Scientist: The target is Maltogenic Amylase C-terminal domain-containing protein, from Dyadobacter luteus.

Target sequence: MAASKENHRHDFGQSIWRDGIRHQTPLQEFIEAFMLNHELMERLQSAMYMYPVILSGEHYWRTISENGIDFDYPERIKGKLGCLITFSRIMGETEVLCVINLNRNEPFSVYVTLDNELHPTGSKMTSLNTSAGFPQELNVEDRNGKAIRVTVPARGLVMYR

Starting minibinder: MLTEKQKERRLRLRVLYKFLTPIALGPGGPRPDPRDDPPPFSFFGGLPPEERAKKLQEYFEKAIETYDRIEEEEEQ

This is the structural model for those sequences.
Amino acid sequence: MAASKENHRHDFGQSIWRDGIRHQTPLQEFIEAFMLNHELMERLQSAMYMYPVILSGEHYWRTISENGIDFDYPERIKGKLGCLITFSRIMGETEVLCVINLNRNEPFSVYVTLDNELHPTGSKMTSLNTSAGFPQELNVEDRNGKAIRVTVPARGLVMYR
Amino acid sequence: MLTEKQKERRLRLRVLYKFLTPIALGPGGPRPDPRDDPPPFSFFGGLPPEERAKKLQEYFEKAIETYDRIEEEEEQ
């Protein structure tokens, strides 16, 4: 048990622990920074209350593309796009797409795939963000199945349904 | 005894914890090639589910400690 954990921790955390410097992981940094954004936390709480699919829906990881042609999971993409977490929650015929940007300084705009059967070509997805500055509706496009082009602020979370 | 700000932050962290738990505990994603730069986010780096849950809880505990310390310093 202990030897297995140490081997796992050693392998998993080598880039974090090996230099003798303890670095916060991007998730820890996101959690700490997210707590300072009261408006975003209030929107998340409201969304989770209004849309049970966000917590209870089936989880689906989503691929992304900068050019709308070449899609892969963010963690396989070299560079800054690897800081994105992109997933859907699906319950019945309702999909909520969630995009988290762990980068502290830079917003990103990327195509994110959706369920292929729930969204007819030309349909729209509506933002769960009620404040100004976010597109209220995004068009579903035929890209690697179905996708929408999402803009996510630095250290941000956006949700479309 | 917790201040009202500390109570509110803990409630918000519980909301965030519920939101992030499926991300942390879901199936592991593919590992990057060891010769490539690691991605900045590595929830799915091959750890068993209980190890991922422990790490997530450690992150939340550290966040609580960090903000408690910041609030104490600001109140001085």

Colleague: All the structures and binding outcomes here are computer predictions, not measurements.

Scientist: Binder L16, F19 and G45 have no assignable contacts, since the starting pose is uncertain. Should L16Q's polar side chain, in the mutant L16->Q + F19->W + G45->A, come with kept, gained or lost binding?

Colleague: The mutant is likely to lose binding. Its pose is also uncertain, so contacts can't explain why. The start remains our working design.

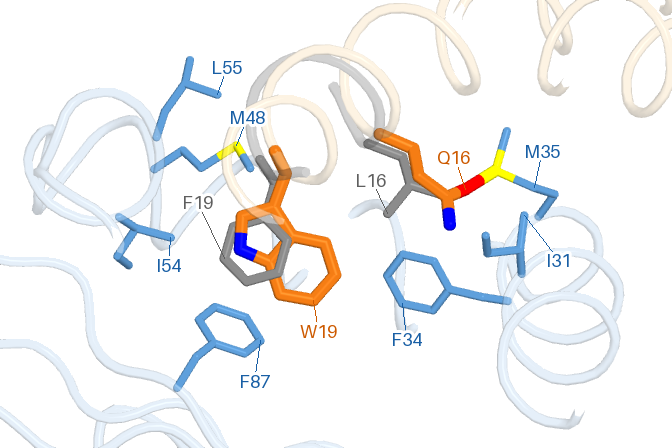
L16->Q and F19->W near target I31, F34, M48 and F87, with old side chains gray, new ones orange and target residues blue. The close-ups each come from a single predicted structure, whose polar contacts are dashed; the text goes by what most predictions agree on, which may be fewer bonds.

Scientist: Binder L20, in the first helix, has no reliable contacts either. Does L20->F improve affinity?

Colleague: No, predicted affinity is steady. The aromatic ring leaves the pose unresolved, and we keep leucine.

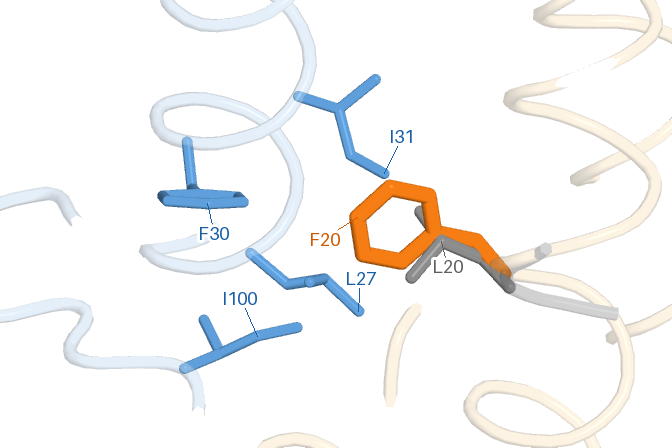
L20->F near target L27, F30, I31 and I100.

Scientist: How does G29->P change binding? That binder loop glycine has no known partner.

Colleague: It boosts predicted binding and becomes the working design. A credible pose emerges, with P29 against target W61, Y73 and E75. Proline probably stiffens the loop while offering its ring to the aromatic side chains.

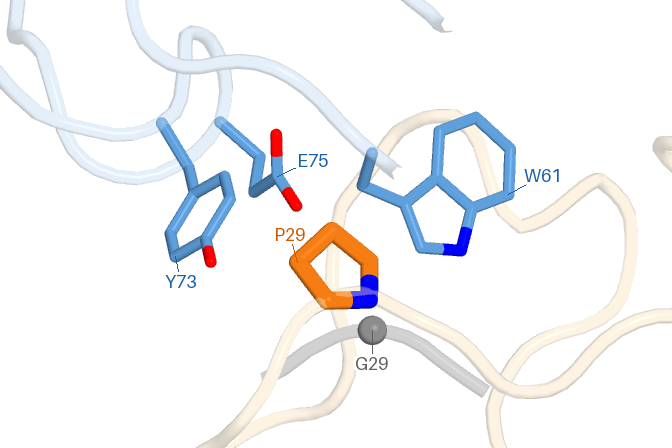
G29->P with target W61, Y73 and E75, the old binder laid onto the new pose.

Scientist: In the binder's second helix, Y59 hydrogen-bonds to target T25 and the Q28 backbone and contacts L27, Q28 and I31. F60 also meets I31. Does Y59->I + F60->L weaken or strengthen association?

Colleague: Neither, in the model, so we pass on it. I59 loses the hydrogen bonds but lies against target G13, Q28 and I31, while L60 retains I31. Nonpolar packing may be enough here.

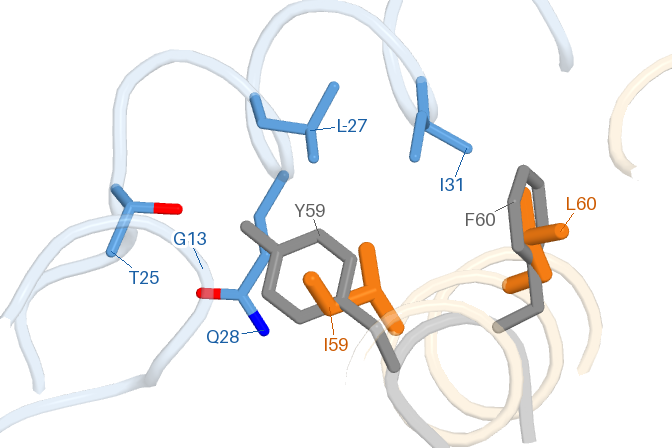
Y59->I and F60->L with target G13, T25, L27, Q28 and I31.

Scientist: Binder E8, in the first helix, and G26, in the loop, make no lasting contact. Does E8->R + G26->A give stronger binding than the working design?

Colleague: Yes, stronger binding is predicted, and both are carried forward. R8 stays clear of the target, but A26 nestles against its H59 and W61. Binder T66 also reaches target E32, and binder Y67 hydrogen-bonds to the backbone of E32 and L36. The added methyl plausibly helps, though neither substitution is tested alone.

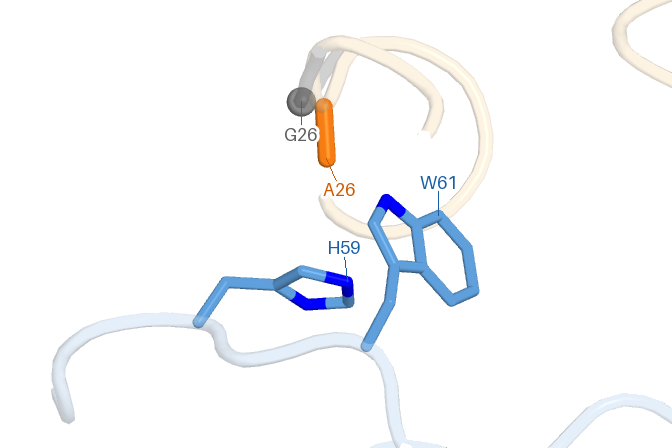
G26->A with target H59 and W61.

Scientist: Binder L20 now rests on target I31. Is L20->K expected to keep, gain or lose binding?

Colleague: It is likely to lose a great deal, and we reject it. No reliable pose remains. Burying a charge against isoleucine is probably costly, whereas the earlier phenylalanine was at least nonpolar.

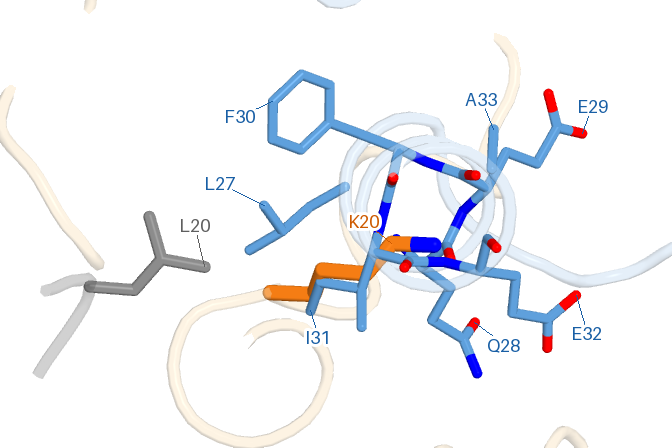
L20->K near target L27, F30 and I31, the mutant laid onto the earlier design's pose.

Scientist: Binder V15 contacts target M41, L44, Q45 and M48. Binder F19 sits among target L44, M48, I54, F87, C98 and L157, and binder A63 grazes I31 and E32. Does V15->N + F19->M + A63->L improve affinity?

Colleague: No, predicted affinity drops sharply, so none is kept. The pose becomes uncertain. A polar amide on a greasy patch, a missing aromatic ring or crowding at 63 could each contribute.

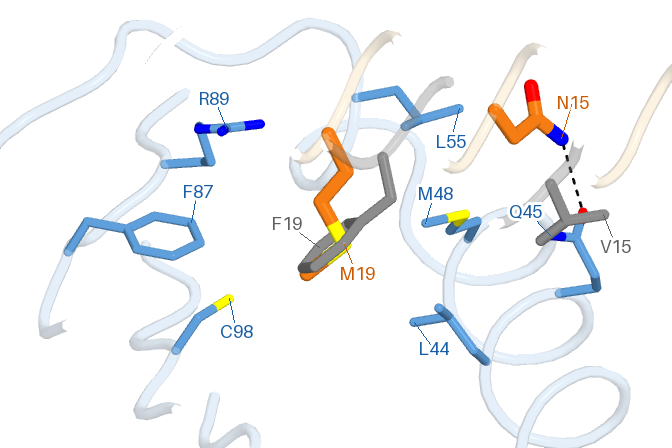
V15->N and F19->M with target L44, Q45, M48, F87 and C98.

Scientist: Binder R9 only brushes target M35. What does R9->E do to binding?

Colleague: It leaves predicted binding as is, and R9 stays. Glutamate brushes M35 too, though binder Y67 loses its hydrogen bond to the target's L36 backbone. The position seems too peripheral for charge to matter.

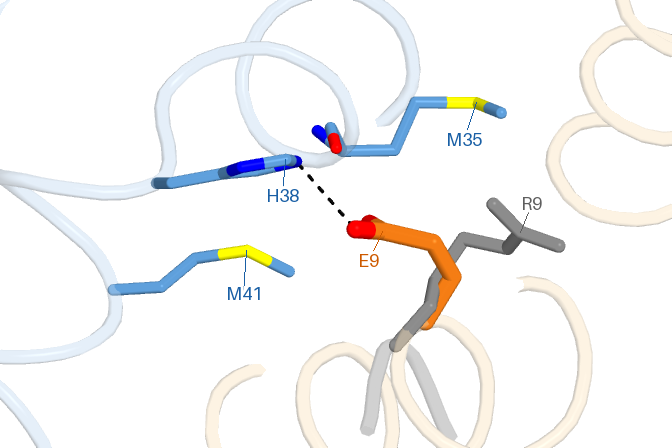
R9->E near target M35, H38 and M41.

Scientist: Binder L13 leans on target M35, and loop residue P38 has no regular partner. Binder Y67 contacts target E32, M35 and L36 and hydrogen-bonds to their backbone. Does L13->A + P38->S + Y67->L weaken or strengthen association?

Colleague: It strengthens it in the model, giving a new working design. A13 still meets M35, S38 stays free, and L67 covers M35 and L36 without hydrogen bonds. Binder F41 gains target E75, and binder F60 gains M35. Smaller side chains may let the helices settle around that methionine, but the credit can't be divided.

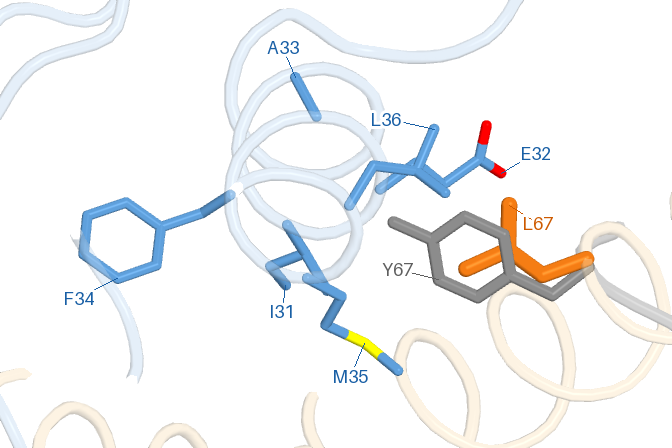
Y67->L with target E32, M35 and L36.

Scientist: Binder R12 hydrogen-bonds to target H38 and lies along H38 and M41. In the binder loop, F43 contacts target L27 and I85. Does R12->Y + F43->R bind more strongly than the working design?

Colleague: No, predicted binding matches it, so nothing changes. Y12 retains those contacts and adds a hydrogen bond to target E42. R43 trades L27 for target F12 and W61, keeps I85, and forms a salt bridge with E75. The cost of shedding water may offset the new polar pairings.

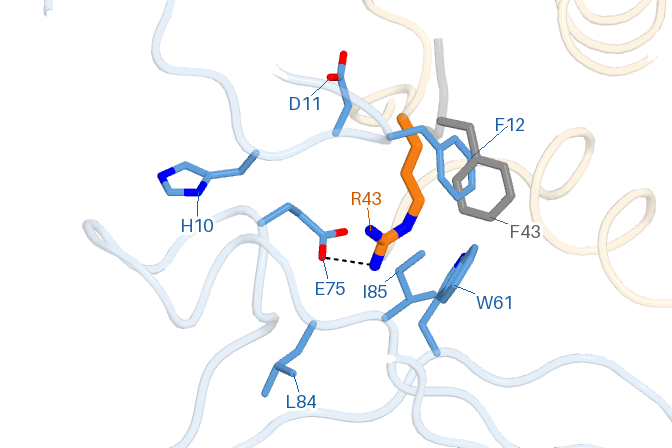
F43->R with target F12, W61, E75 and I85, the old binder laid onto the new pose.

Scientist: Binder L11 has no persistent target contact. Should L11->R keep, gain or lose binding?

Colleague: It is likely to keep it. Arginine finds no partner either, presumably because this helix position faces away from the target. L11 stays.

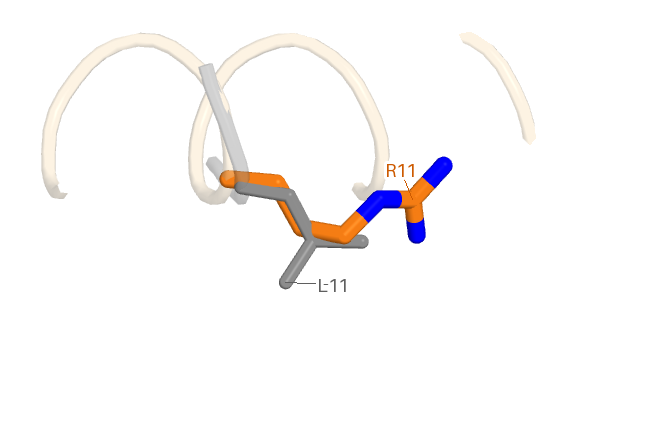
L11->R, with no target residue close enough to draw.

Scientist: Does V15->I + F43->R improve affinity? Binder V15 covers target M41, L44, Q45 and M48, and binder F43 covers L27 and I85.

Colleague: No, computed affinity holds steady, and we leave both out. I15 keeps all but L44. R43 keeps I85, loses L27 and again pairs with target E75. That salt bridge seems to bring no net benefit in either combination.

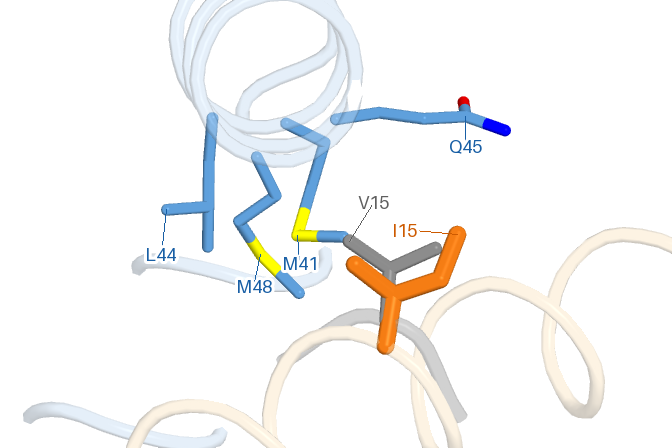
V15->I with target M41, L44, Q45 and M48.

Scientist: How does R12->Y + V15->I + F60->L affect binding? Binder R12 engages target H38 and M41, V15 the patch from M41 to M48, and F60 target I31 and M35.

Colleague: Predicted binding is unchanged, as is the working design. Y12 preserves the H38 hydrogen bond and adds M35, I15 keeps valine's partners, and L60 loses M35. Elsewhere, binder R8 gains a hydrogen bond to H38, while binder Y59 loses its bond to target T25. The gains and losses may cancel.

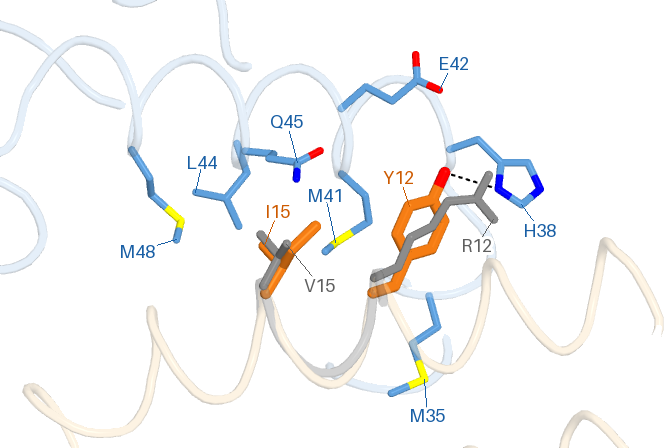
R12->Y and V15->I with target M35, H38, M41, L44 and M48.

Scientist: Binder A63, in the second helix, just skims target I31, E32 and M35. Does A63->R weaken or strengthen association?

Colleague: It weakens it greatly in the model, so alanine stays. R63 forms a salt bridge with E32, but binder Y59 loses target T25 and L27, and binder L67 loses M35. New contacts to target F12 and R76 don't compensate. The long side chain probably displaces the helix, which also fits the earlier setback involving leucine here.

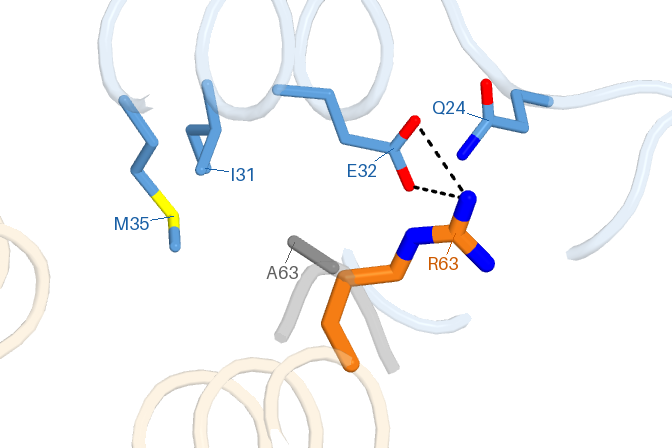
A63->R with target Q24, I31, E32 and M35.

Scientist: Back at binder V15, against target M41, L44, Q45 and M48, does V15->M give stronger binding than the working design?

Colleague: No, the prediction is level, and we keep valine. M15 lets go of L44 but holds the rest, and binder R12 gains a salt bridge with target E42. This patch appears to accept various nonpolar shapes.

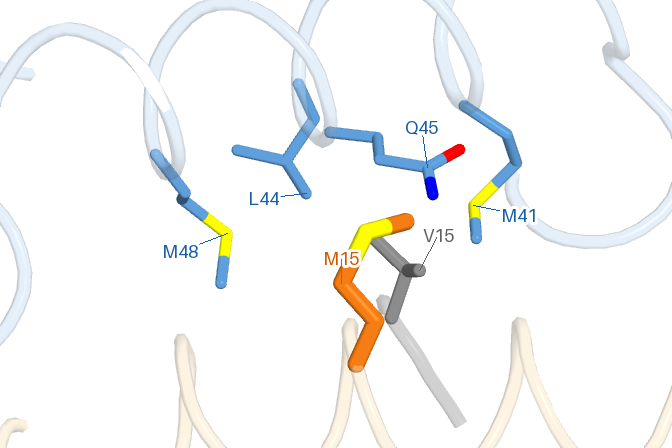
V15->M with target M41, L44, Q45 and M48.

Scientist: D37, in the binder loop, makes no stable contact. Is D37->N expected to keep, gain or lose binding?

Colleague: It is likely to keep it, and we don't adopt it. Asparagine is equally unengaged, so removing this charge probably matters little.

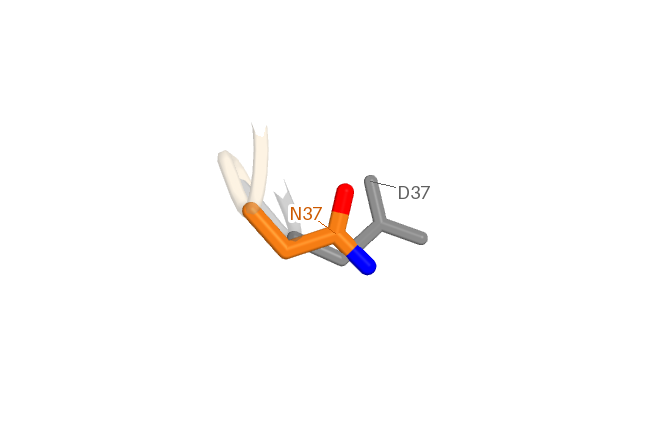
D37->N, with no target residue near enough to show.

Scientist: Binder F19 occupies the pocket of target L44, M48, I54, F87, C98 and L157. Binder L56 grazes target I31, and K62 grazes Q28. Does F19->W + L56->I + K62->F improve affinity?

Colleague: No, predicted affinity is about the same, so the working design stands. W19 swaps I54, F87 and C98 for target I100 and M159, while I56 and F62 remain marginal. The pocket seems to have room for a larger ring, so tryptophan need not explain the first mutant's loss.

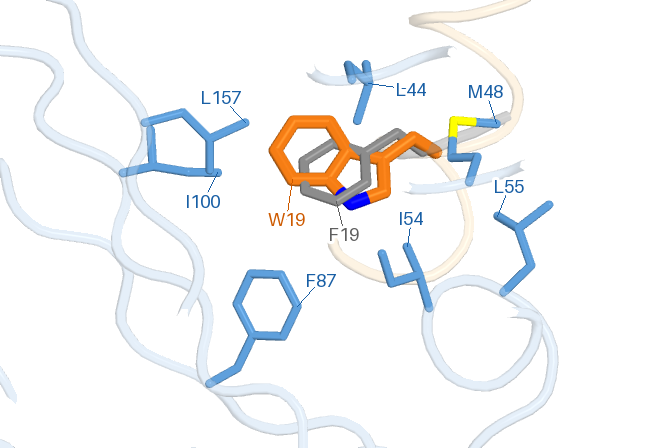
F19->W with target L44, M48, I54, F87, I100 and L157.

Scientist: Binder G28 brushes target W61, P29 rests on W61 and Y73, and F60 on I31 and M35. How does G28->M + P29->K + F60->W change binding?

Colleague: It erodes predicted binding severely and is rejected. M28 still only brushes W61, and K29 keeps proline's partners while adding a salt bridge to target E75. W60 loses I31, and binder Y59 loses T25 and I31. A looser loop or a crowded second helix could be responsible.

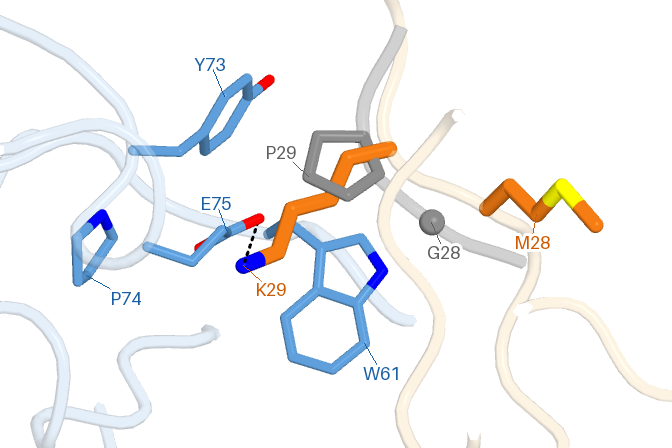
G28->M and P29->K with target W61, Y73, P74 and E75.

Scientist: Which design is best overall?

Colleague: The one carrying E8->R + L13->A + G26->A + G29->P + P38->S + Y67->L. It has a confident modelled interface and is predicted to bind far better than the start.

Final sequence: MLTEKQKRRRLRARVLYKFLTPIALAPGPPRPDPRDDSPPFSFFGGLPPEERAKKLQEYFEKAIETLDRIEEEEEQ

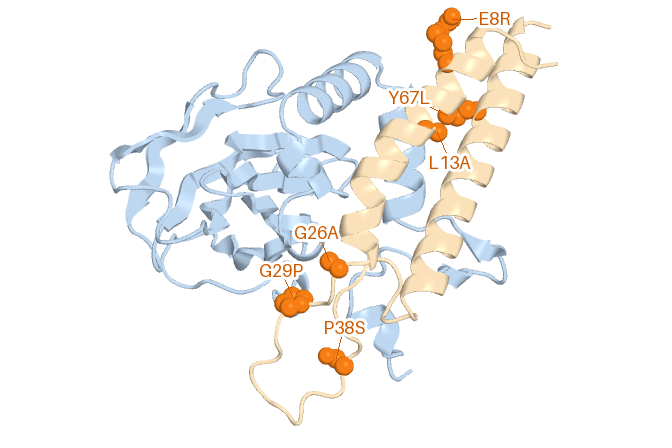
The final complex, with the target pale blue, the binder pale orange and side chains that differ from the start as orange spheres.

Scientist: What does this target want from a binder?

Colleague: The predictions favor a largely nonpolar interface. The binder's first helix offers an aromatic at 19 to the pocket around target M48 and F87, a hydrophobic residue at 15, and leucines at 16 and 20 against target I31. Arginine or tyrosine at 12 can hydrogen-bond to target H38.

In the binder loop, they favor compact A26 and rigid P29 beside target W61, with the backbones of P27 and P30 hydrogen-bonding to target W61 and R76. Binder F41, F43 and F44 add packing across target W61, I85 and L27. In the second helix, binder Y59, F60 and L67 cover the target surface from L27 to L36, with a small residue at 63.

Avoid charge at binder position 20 and bulk at 63. Be wary of a polar residue at 15 or of replacing P29, though that evidence comes from combined substitutions. No mutant that adds a salt bridge improves predicted binding, so preserve the close nonpolar fit first.